# Side-chain swaps in a minibinder against an Arm DNA-binding domain-containing protein

The target is an Arm DNA-binding domain-containing protein from Bacteroidales.

Target sequence: MATIKVKFRASSVEMKEGSLYYQVIHNRLARQVHTGYKLFPSEWDAGISEIVMDSGTEGGRRNYLLSVKTALAENLSRLRSIIAQQGCF

Starting binder sequence: SEEEAEAAVDAEIRRRFPNLNTVMGLQSLFISTQVLYLFVPKEKQREIKRKLREAGRALRRIQRNGPTKASLEEMKQILFSARYLIARAQ

Co-folded model of the target and the binder:
Amino acid sequence: MATIKVKFRASSVEMKEGSLYYQVIHNRLARQVHTGYKLFPSEWDAGISEIVMDSGTEGGRRNYLLSVKTALAENLSRLRSIIAQQGCF
Amino acid sequence: SEEEAEAAVDAEIRRRFPNLNTVMGLQSLFISTQVLYLFVPKEKQREIKRKLREAGRALRRIQRNGPTKASLEEMKQILFSARYLIARAQ
Repeated sequence: MATIKVKFRASSVEMKEGSLYYQVIHNRLARQVHTGYKLFPSEWDAGISEIVMDSGTEGGRRNYLLSVKTALAENLSRLRSIIAQQGCF
Repeated sequence: SEEEAEAAVDAEIRRRFPNLNTVMGLQSLFISTQVLYLFVPKEKQREIKRKLREAGRALRRIQRNGPTKASLEEMKQILFSARYLIARAQ
């Protein structure tokens, strides 16, 4: 059975964006799937695995974060469909 | 035929991923392709893995330099090639 989680890896450089990735666990092996989506740590809530926006997030950054949030959900749905079709369960 | 098989893969990709002229659309294709790769038999994975590394490098160049028509097309061609290899491995 394969499971998929959304995770965030902070940059080792302070105040630099970190990266979102999917973790796919299959046959007890964890594999990372790169997304290329970049976030600041303040834009990610690890406790609920969600993108967060505060009142200071405006304009193009807000549009970007909304686009990534939509894409994460759409991609997760596609990935679960792929896994179901592969018969890994 | 080989041409018909490639056209079928092309059509399926374009149906599932409508925004392939944008970075976000190509990232979605890249994500999906990496997951499909995980289910390819190990003996057939090597060339597909090389294509995925090429796609990752193409994405990093786009992020560093900004998207252009040429750089988006380059990444798209790499990902379509990976999808053809995956389809043939199955």

All structures and binding outcomes described here are computational predictions, and none has been measured.

1. The first candidate swaps Gln34 to Lys in the binder's second helix, where the glutamine rests against target Val33 and hydrogen-bonds to the backbone of target His34. Predicted affinity falls sharply relative to the starting design, which remains the parent sequence. Lysine keeps both contacts, so the local picture does not explain the drop. Small gains and losses appear elsewhere, including loss of the hydrogen bond from binder Gln27 to the backbone of target Gly36.

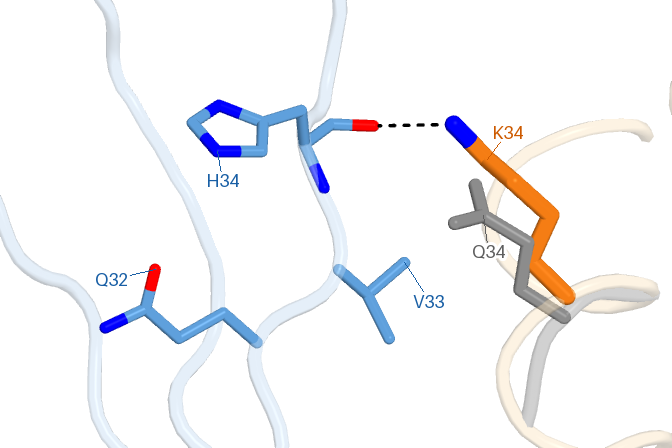
Binder Gln34 to Lys beside target Gln32, Val33 and His34, with the old side chain in gray, the new one in orange and target residues in blue. Dashes in these pictures mark polar contacts in a single prediction; the text follows the consensus of the predictions, so the two can differ.

2. The same binder position takes a nonpolar side chain, Gln34 to Leu, replacing the amide next to target Val33 and His34. Computed binding goes down steeply. Leucine still lies against Val33, but the hydrogen bond to the His34 backbone is gone. That loss may contribute, although lysine keeps the bond and also fares poorly, which suggests a more specific preference for glutamine.

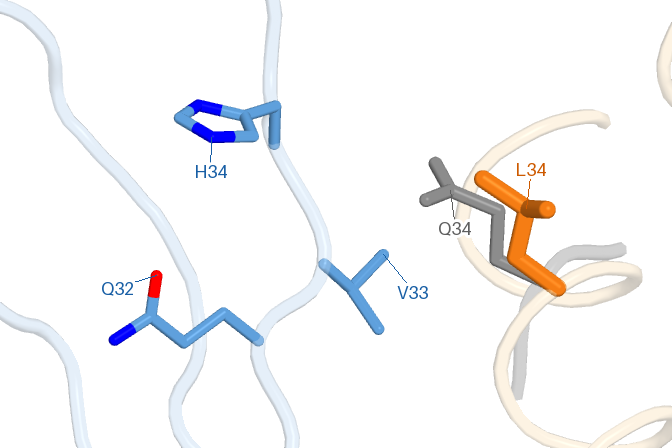
Binder Gln34 to Leu, with target Gln32, Val33 and His34.

3. Phe30 to Gly removes a ring from the binder's second helix that only grazes target His34. Predicted affinity is essentially unchanged, and the swap is not carried forward. Glycine makes no persistent contact with the target, and the phenylalanine probably contributes too little to be missed.

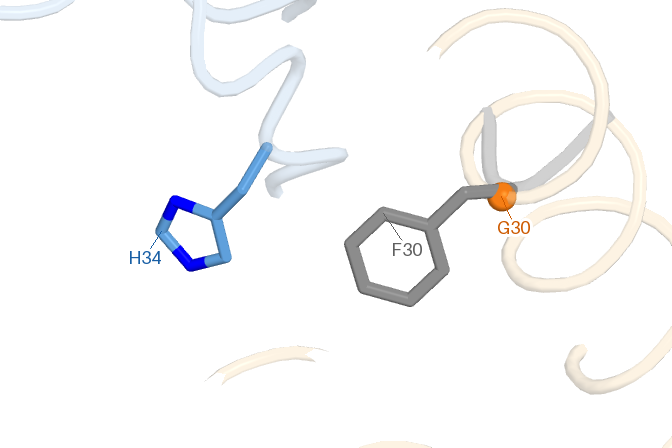
Binder Phe30 to Gly, with target His34.

4. Met24 to Arg replaces a second-helix side chain that lies against target Tyr37, Ser67 and Val68. The modelled interaction gets much weaker. Arginine turns instead to target Ala71 and forms a salt bridge with Glu74, while binder Ile31 loses touch with target Tyr37. The new charge pair apparently does not repay the cost of accommodating arginine in this different position.

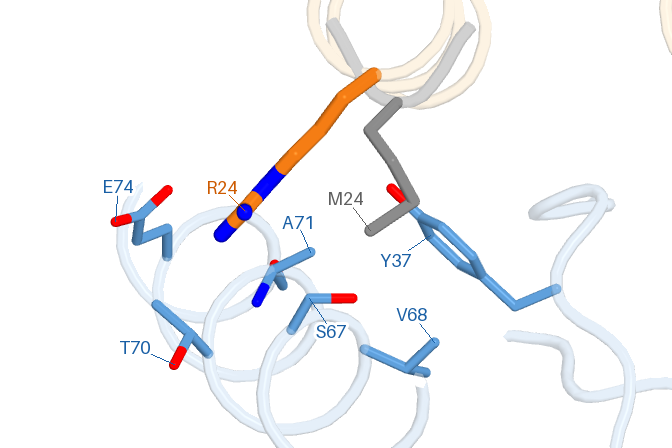
Binder Met24 to Arg, with target Tyr37, Ser67, Val68, Ala71 and Glu74.

5. Farther along the helix, Phe39 to Ile replaces a ring seated among target His26, Ile83, Gln86 and Cys88. The modelled interface deteriorates markedly. Isoleucine keeps His26 and Ile83 and reaches target Ala2, but the binder shifts and its Gln27 loses the hydrogen bonds to the target backbone. A shorter, branched side chain may seat this end of the helix differently, with effects several turns away.

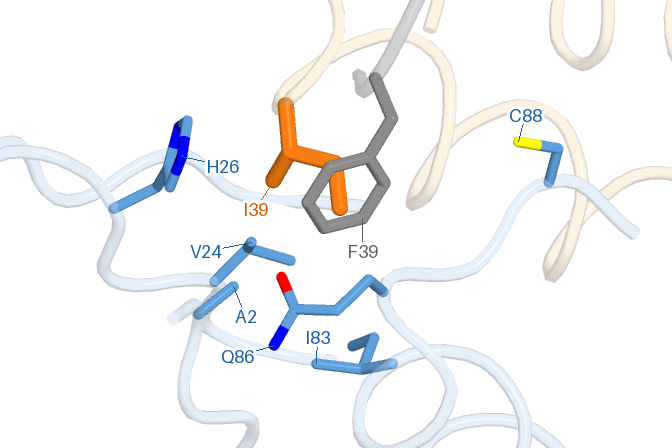
Binder Phe39 to Ile, with target Ala2, His26, Ile83, Gln86 and Cys88.

6. Ser28 to Asn enlarges a small second-helix residue that hydrogen-bonds to target Asn75. Predicted affinity is far lower. The new amide bonds to both Asn75 and Tyr37 of the target, yet binder Gln27 loses its bond to target Gly36 and binder Ile31 parts from Tyr37. The extra bulk probably disturbs neighbouring contacts worth more than the added hydrogen bond.

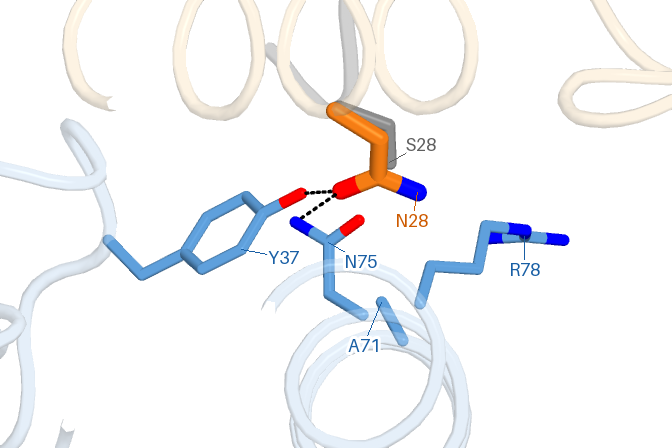
Binder Ser28 to Asn, with target Tyr37, Ala71, Asn75 and Arg78.

7. Gln27 to Glu puts a charge on a second-helix residue that leans on target Tyr37 and hydrogen-bonds to the backbone of Thr35 and Gly36. Computed binding goes down by a wide margin. Glutamate loses those bonds and only brushes Tyr37, and binder Met24 and Ile31 give up some packing. A carboxylate cannot donate hydrogen bonds as an amide does, which likely makes it a poor partner for this target loop.

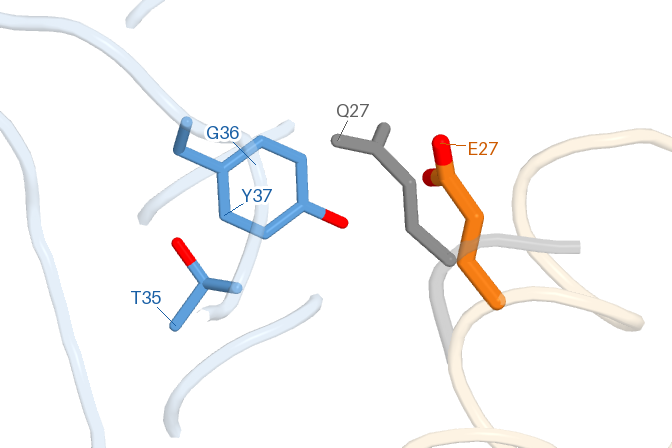
Binder Gln27 to Glu, with target Thr35, Gly36 and Tyr37.

8. This candidate combines Phe17 to Tyr, Ile31 to Lys and Leu38 to Glu. Binder Phe17, in the loop after the first helix, touches target Arg78. On the second helix, Ile31 nestles among target Tyr22, Val33, Thr35, Tyr37, Asn75 and Leu79, and Leu38 meets target Val24 and Arg31. Predicted affinity falls drastically. The binder cannot be placed reliably, so its new contacts are unknown. Burying a charge in the largely nonpolar site of Ile31 is a plausible cause, but the swaps cannot be separated.

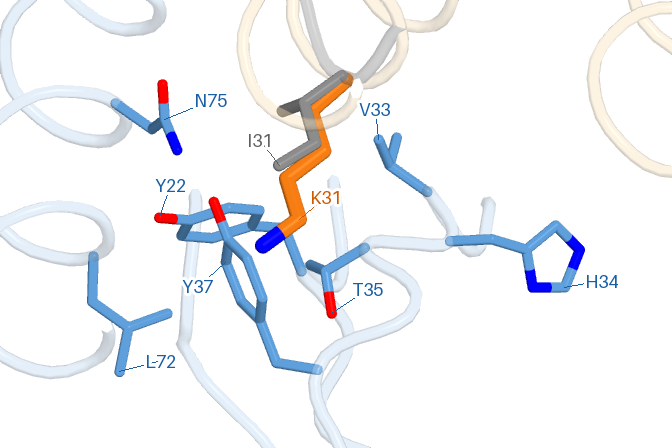
Binder Ile31 to Lys, overlaid on the parent's pose, with target Tyr22, Val33, Thr35, Tyr37 and Asn75.

9. Ser28 to Gln, Ile31 to Pro and Phe39 to His together alter the binder's partner for target Asn75, its central contact around target Val33 and its ring beside target His26. The modelled interaction becomes far weaker. No trustworthy arrangement of the complex emerges. Proline may distort the second helix, though either accompanying swap could also do harm.

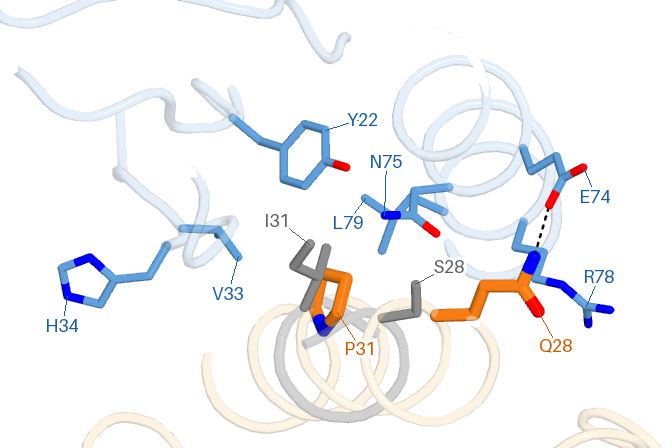
Binder Ile31 to Pro and Ser28 to Gln, with target Tyr22, Val33, Asn75, Arg78 and Leu79.

10. Phe39 to Tyr adds a hydroxyl to the binder ring that contacts target His26, Ile83, Gln86 and Cys88. Predicted affinity rises, and this candidate becomes the parent sequence. Tyrosine no longer meets Cys88, but it retains the other packing and gains a hydrogen bond to His26. The benefit probably comes from adding a polar contact while preserving the aromatic shape.

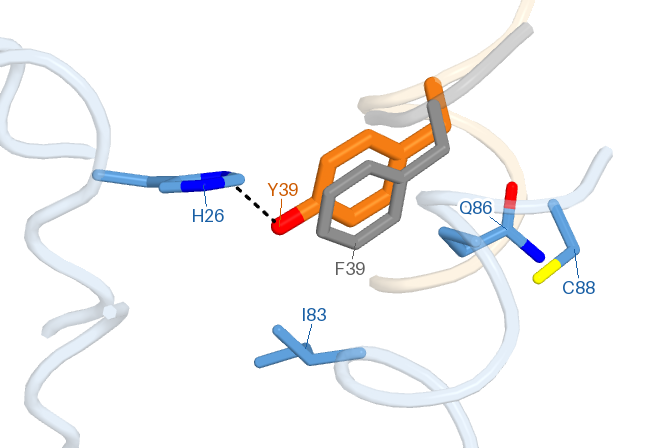
Binder Phe39 to Tyr, with target His26, Ile83, Gln86 and Cys88.

11. Phe17 to Val, Phe30 to Ile and Gln34 to Glu are made together. In the parent, Phe17 rests on target Arg78, Phe30 skims target His34, and Gln34 contacts target Val33 and His34, bonding to the latter's backbone. The modelled interface deteriorates severely. Valine hardly reaches Arg78, isoleucine has no stable partner, and glutamate keeps only Val33. Gln63, in the binder's third helix, also loses its bond to the backbone of target Gly36. Given candidates 1 and 2, replacing Gln34 is the likeliest cause, although it is not isolated here.

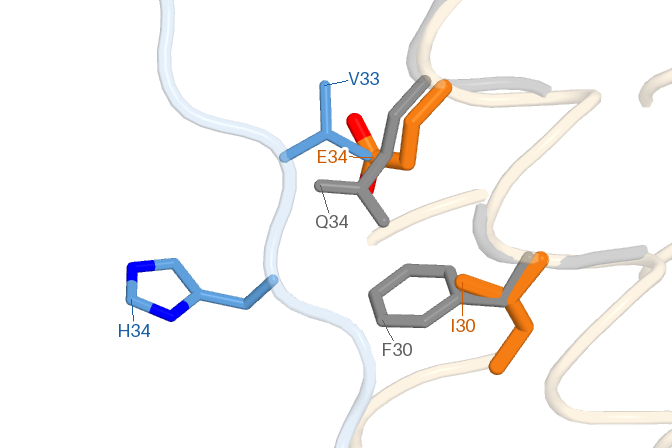
Binder Gln34 to Glu and Phe30 to Ile, with target Val33 and His34.

12. Phe17 to Ile, Phe30 to His and Leu38 to Ile change the binder residues next to target Arg78, His34 and Arg31, respectively. Computed binding stays about level, and the parent sequence is retained. Binder Ile17 and His30 make only glancing contacts, while Ile38 lies against target Val24 and Arg31. These positions seem tolerant, and a ring at position 17 appears dispensable.

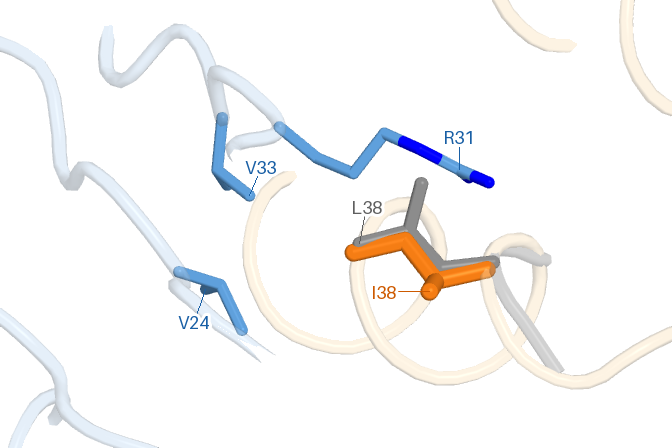
Binder Leu38 to Ile, with target Val24, Arg31 and Val33.

13. Phe30 to Ala accompanies Val35 to Ser and Tyr39 to Asn, all on the second helix. Phe30 sits loosely by target His34, Val35 covers target Val33, Leu79 and Ile83, and Tyr39 engages target His26, Ile83 and Gln86. Predicted affinity is much lower. Alanine makes no lasting contact, serine just grazes target Leu79 and Ile82, and asparagine holds only Gln86, to which it hydrogen-bonds. Since position 30 tolerates even glycine, lost nonpolar packing at 35 and 39 is the more likely explanation.

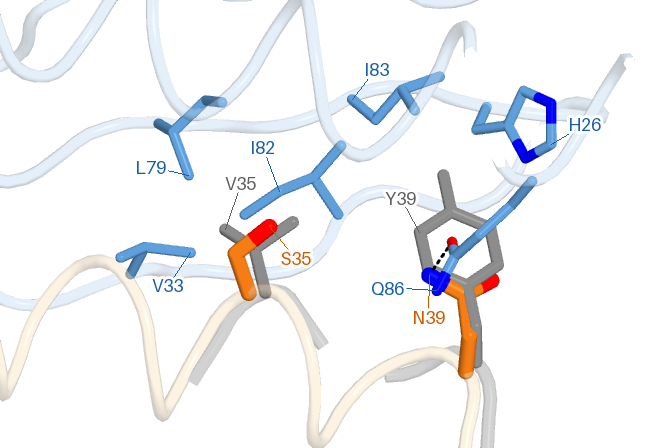
Binder Tyr39 to Asn and Val35 to Ser, with target His26, Val33, Leu79, Ile82, Ile83 and Gln86.

14. The swaps here are Ile31 to Leu, Tyr39 to Glu and Gln90 to Met. Ile31 fills the site between target Tyr22, Val33, Tyr37 and Leu79, Tyr39 bonds to target His26, and the binder's terminal Gln90 has no regular partner. Computed binding goes down heavily. The binder shifts, leaving leucine with only target Asn75, while glutamate pairs with target Arg31 and touches Cys88. Methionine stays out of the interface. Altered branching at 31, the lost ring at 39 or both may unseat the helix despite the new salt bridge.

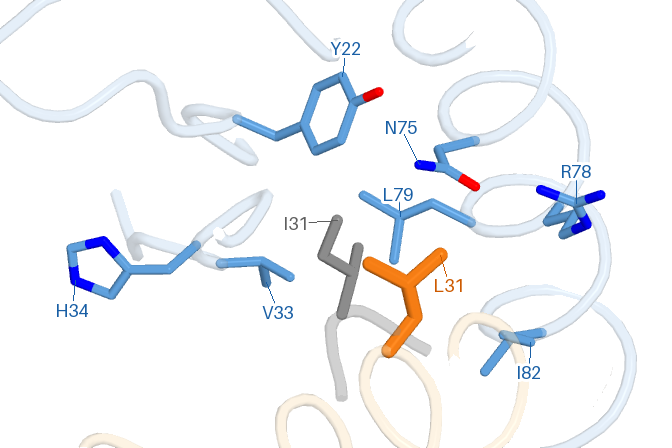
Binder Ile31 to Leu, with target Tyr22, Val33, Asn75 and Leu79.

15. Phe17 to Pro, Met24 to Asn and Tyr39 to Ser replace the binder's contacts with target Arg78, the patch around Tyr37 and the site around His26, respectively. The modelled interaction gets weaker. Proline and serine scarcely reach target Arg78 and Gln86, and asparagine hydrogen-bonds to Tyr37. Binder Val35 and Leu38 pick up target Phe89, but binder Leu36 loses target Ile82. Reduced packing at both ends of the helix may account for the decline.

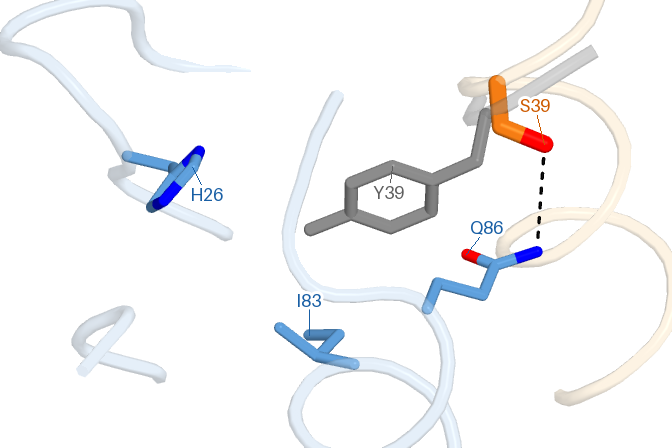
Binder Tyr39 to Ser, with target His26, Ile83 and Gln86.

16. Phe30 to Trp, Val35 to Leu and Leu38 to Tyr each enlarge a second-helix side chain. Beforehand, Phe30 brushes target His34, Val35 meets target Val33, Leu79 and Ile83, and Leu38 touches target Arg31. The modelled interface improves, and all three swaps enter the parent sequence. Tryptophan settles against target His34 and Thr35, leucine adds target Val24 and Ile82 to the valine's contacts, and tyrosine keeps Arg31 while bonding to the backbone of target Gln32. Fuller coverage seems to outweigh the lost contact between binder Tyr39 and target Ile83, though no single swap can be credited.

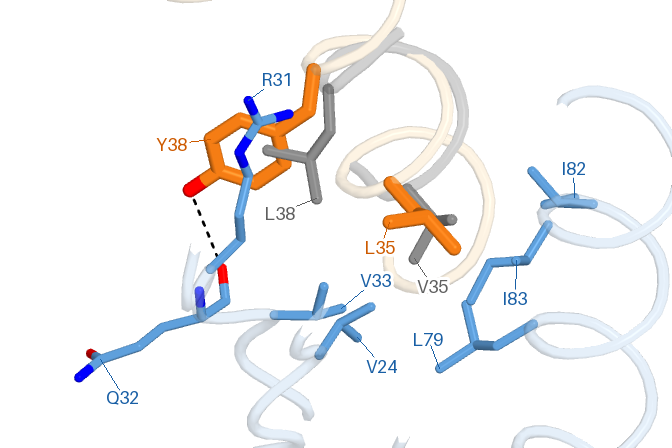
Binder Val35 to Leu and Leu38 to Tyr, with target Val24, Arg31, Gln32, Val33, Leu79, Ile82 and Ile83.

17. Met24 to Lys places a positive charge where the binder lies against target Tyr37, Ser67 and Val68. Predicted affinity holds roughly steady, and the parent keeps methionine. Lysine only skims Tyr37, and binder Ile31 loses contact with that ring. Similar losses accompany arginine in candidate 4, so they cannot alone explain that result. The difference may lie in arginine's bulkier head group or in the changed parent sequence.

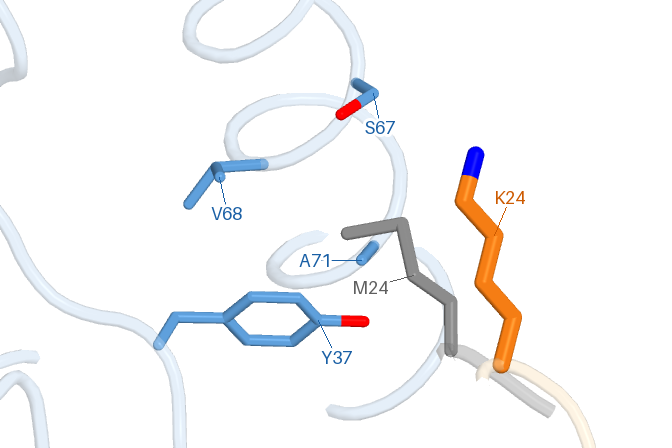
Binder Met24 to Lys, with target Tyr37, Ser67, Val68 and Ala71.

18. Arg16 to His, in the binder's first helix, joins Ile31 to Val and Tyr39 to Gln. Arg16 bonds through its backbone to target Arg78, Ile31 occupies the central site around target Val33, and Tyr39 contacts target His26 and Gln86. Predicted affinity falls. Histidine preserves the backbone bond, but valine keeps only target Val33, Asn75 and Leu79, and glutamine merely brushes target Phe89. Binder Met24 also leaves its patch. Lost packing at 31 and 39 probably outweighs the new contacts made by binder Gln27, Ser28 and Trp30.

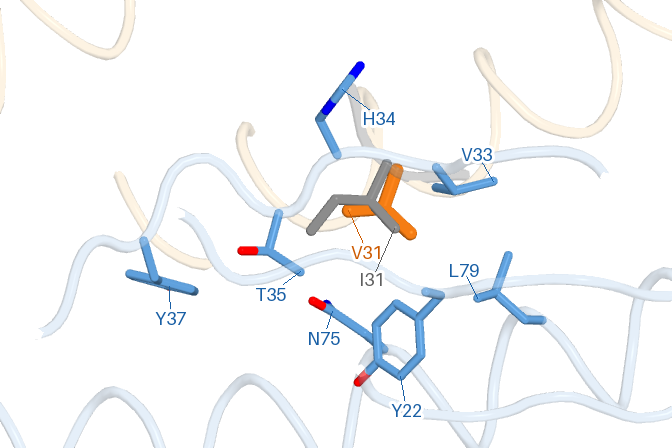
Binder Ile31 to Val, with target Tyr22, Val33, Thr35, Tyr37, Asn75 and Leu79.

The best design overall is candidate 16, which carries Phe30 to Trp, Val35 to Leu and Leu38 to Tyr along with the earlier Phe39 to Tyr. Its predicted affinity is far higher than that of the starting design, and its interface is modelled with confidence.

Final binder sequence: SEEEAEAAVDAEIRRRFPNLNTVMGLQSLWISTQLLYYYVPKEKQREIKRKLREAGRALRRIQRNGPTKASLEEMKQILFSARYLIARAQ

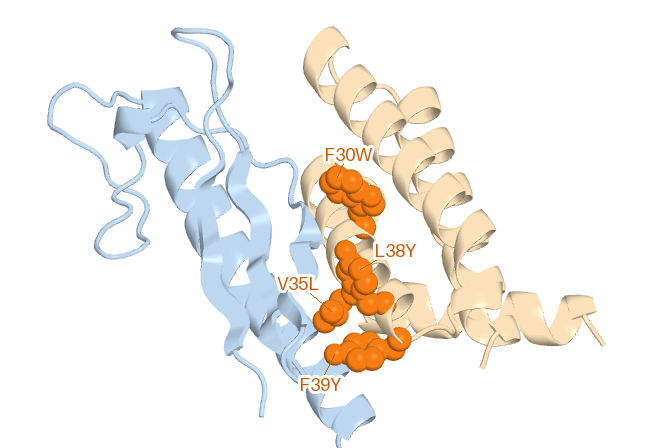
The whole final complex, with the target in pale blue, the binder in pale orange and side chains that differ from the start as orange spheres.

The predictions favor a binder whose second helix lays nonpolar side chains between the target's strands and the helix bearing Leu79, Ile82 and Ile83. Isoleucine is preferred at binder position 31, although its alternatives appear only alongside other swaps. Position 39 favors an aromatic ring, with tyrosine best because, it seems, it also bonds to target His26. Binder Trp30, Leu35 and Tyr38 are favored as a group that widens the contact. Around this core, the models prefer neutral polar residues on the binder: Gln27 and Gln34 to bond with the target backbone, and a small Ser28 facing target Asn75.

Binder positions 17 and 30 are more forgiving, and position 24 accepts methionine or lysine, whereas arginine fares poorly in the one setting tried. The predictions argue against charging either glutamine, making position 34 nonpolar, enlarging Ser28 or removing the ring at 39. Combinations that put a charge or proline at 31, or serine at 35, are also disfavored. A new salt bridge or hydrogen bond is not expected to help when it comes at the expense of the surrounding fit.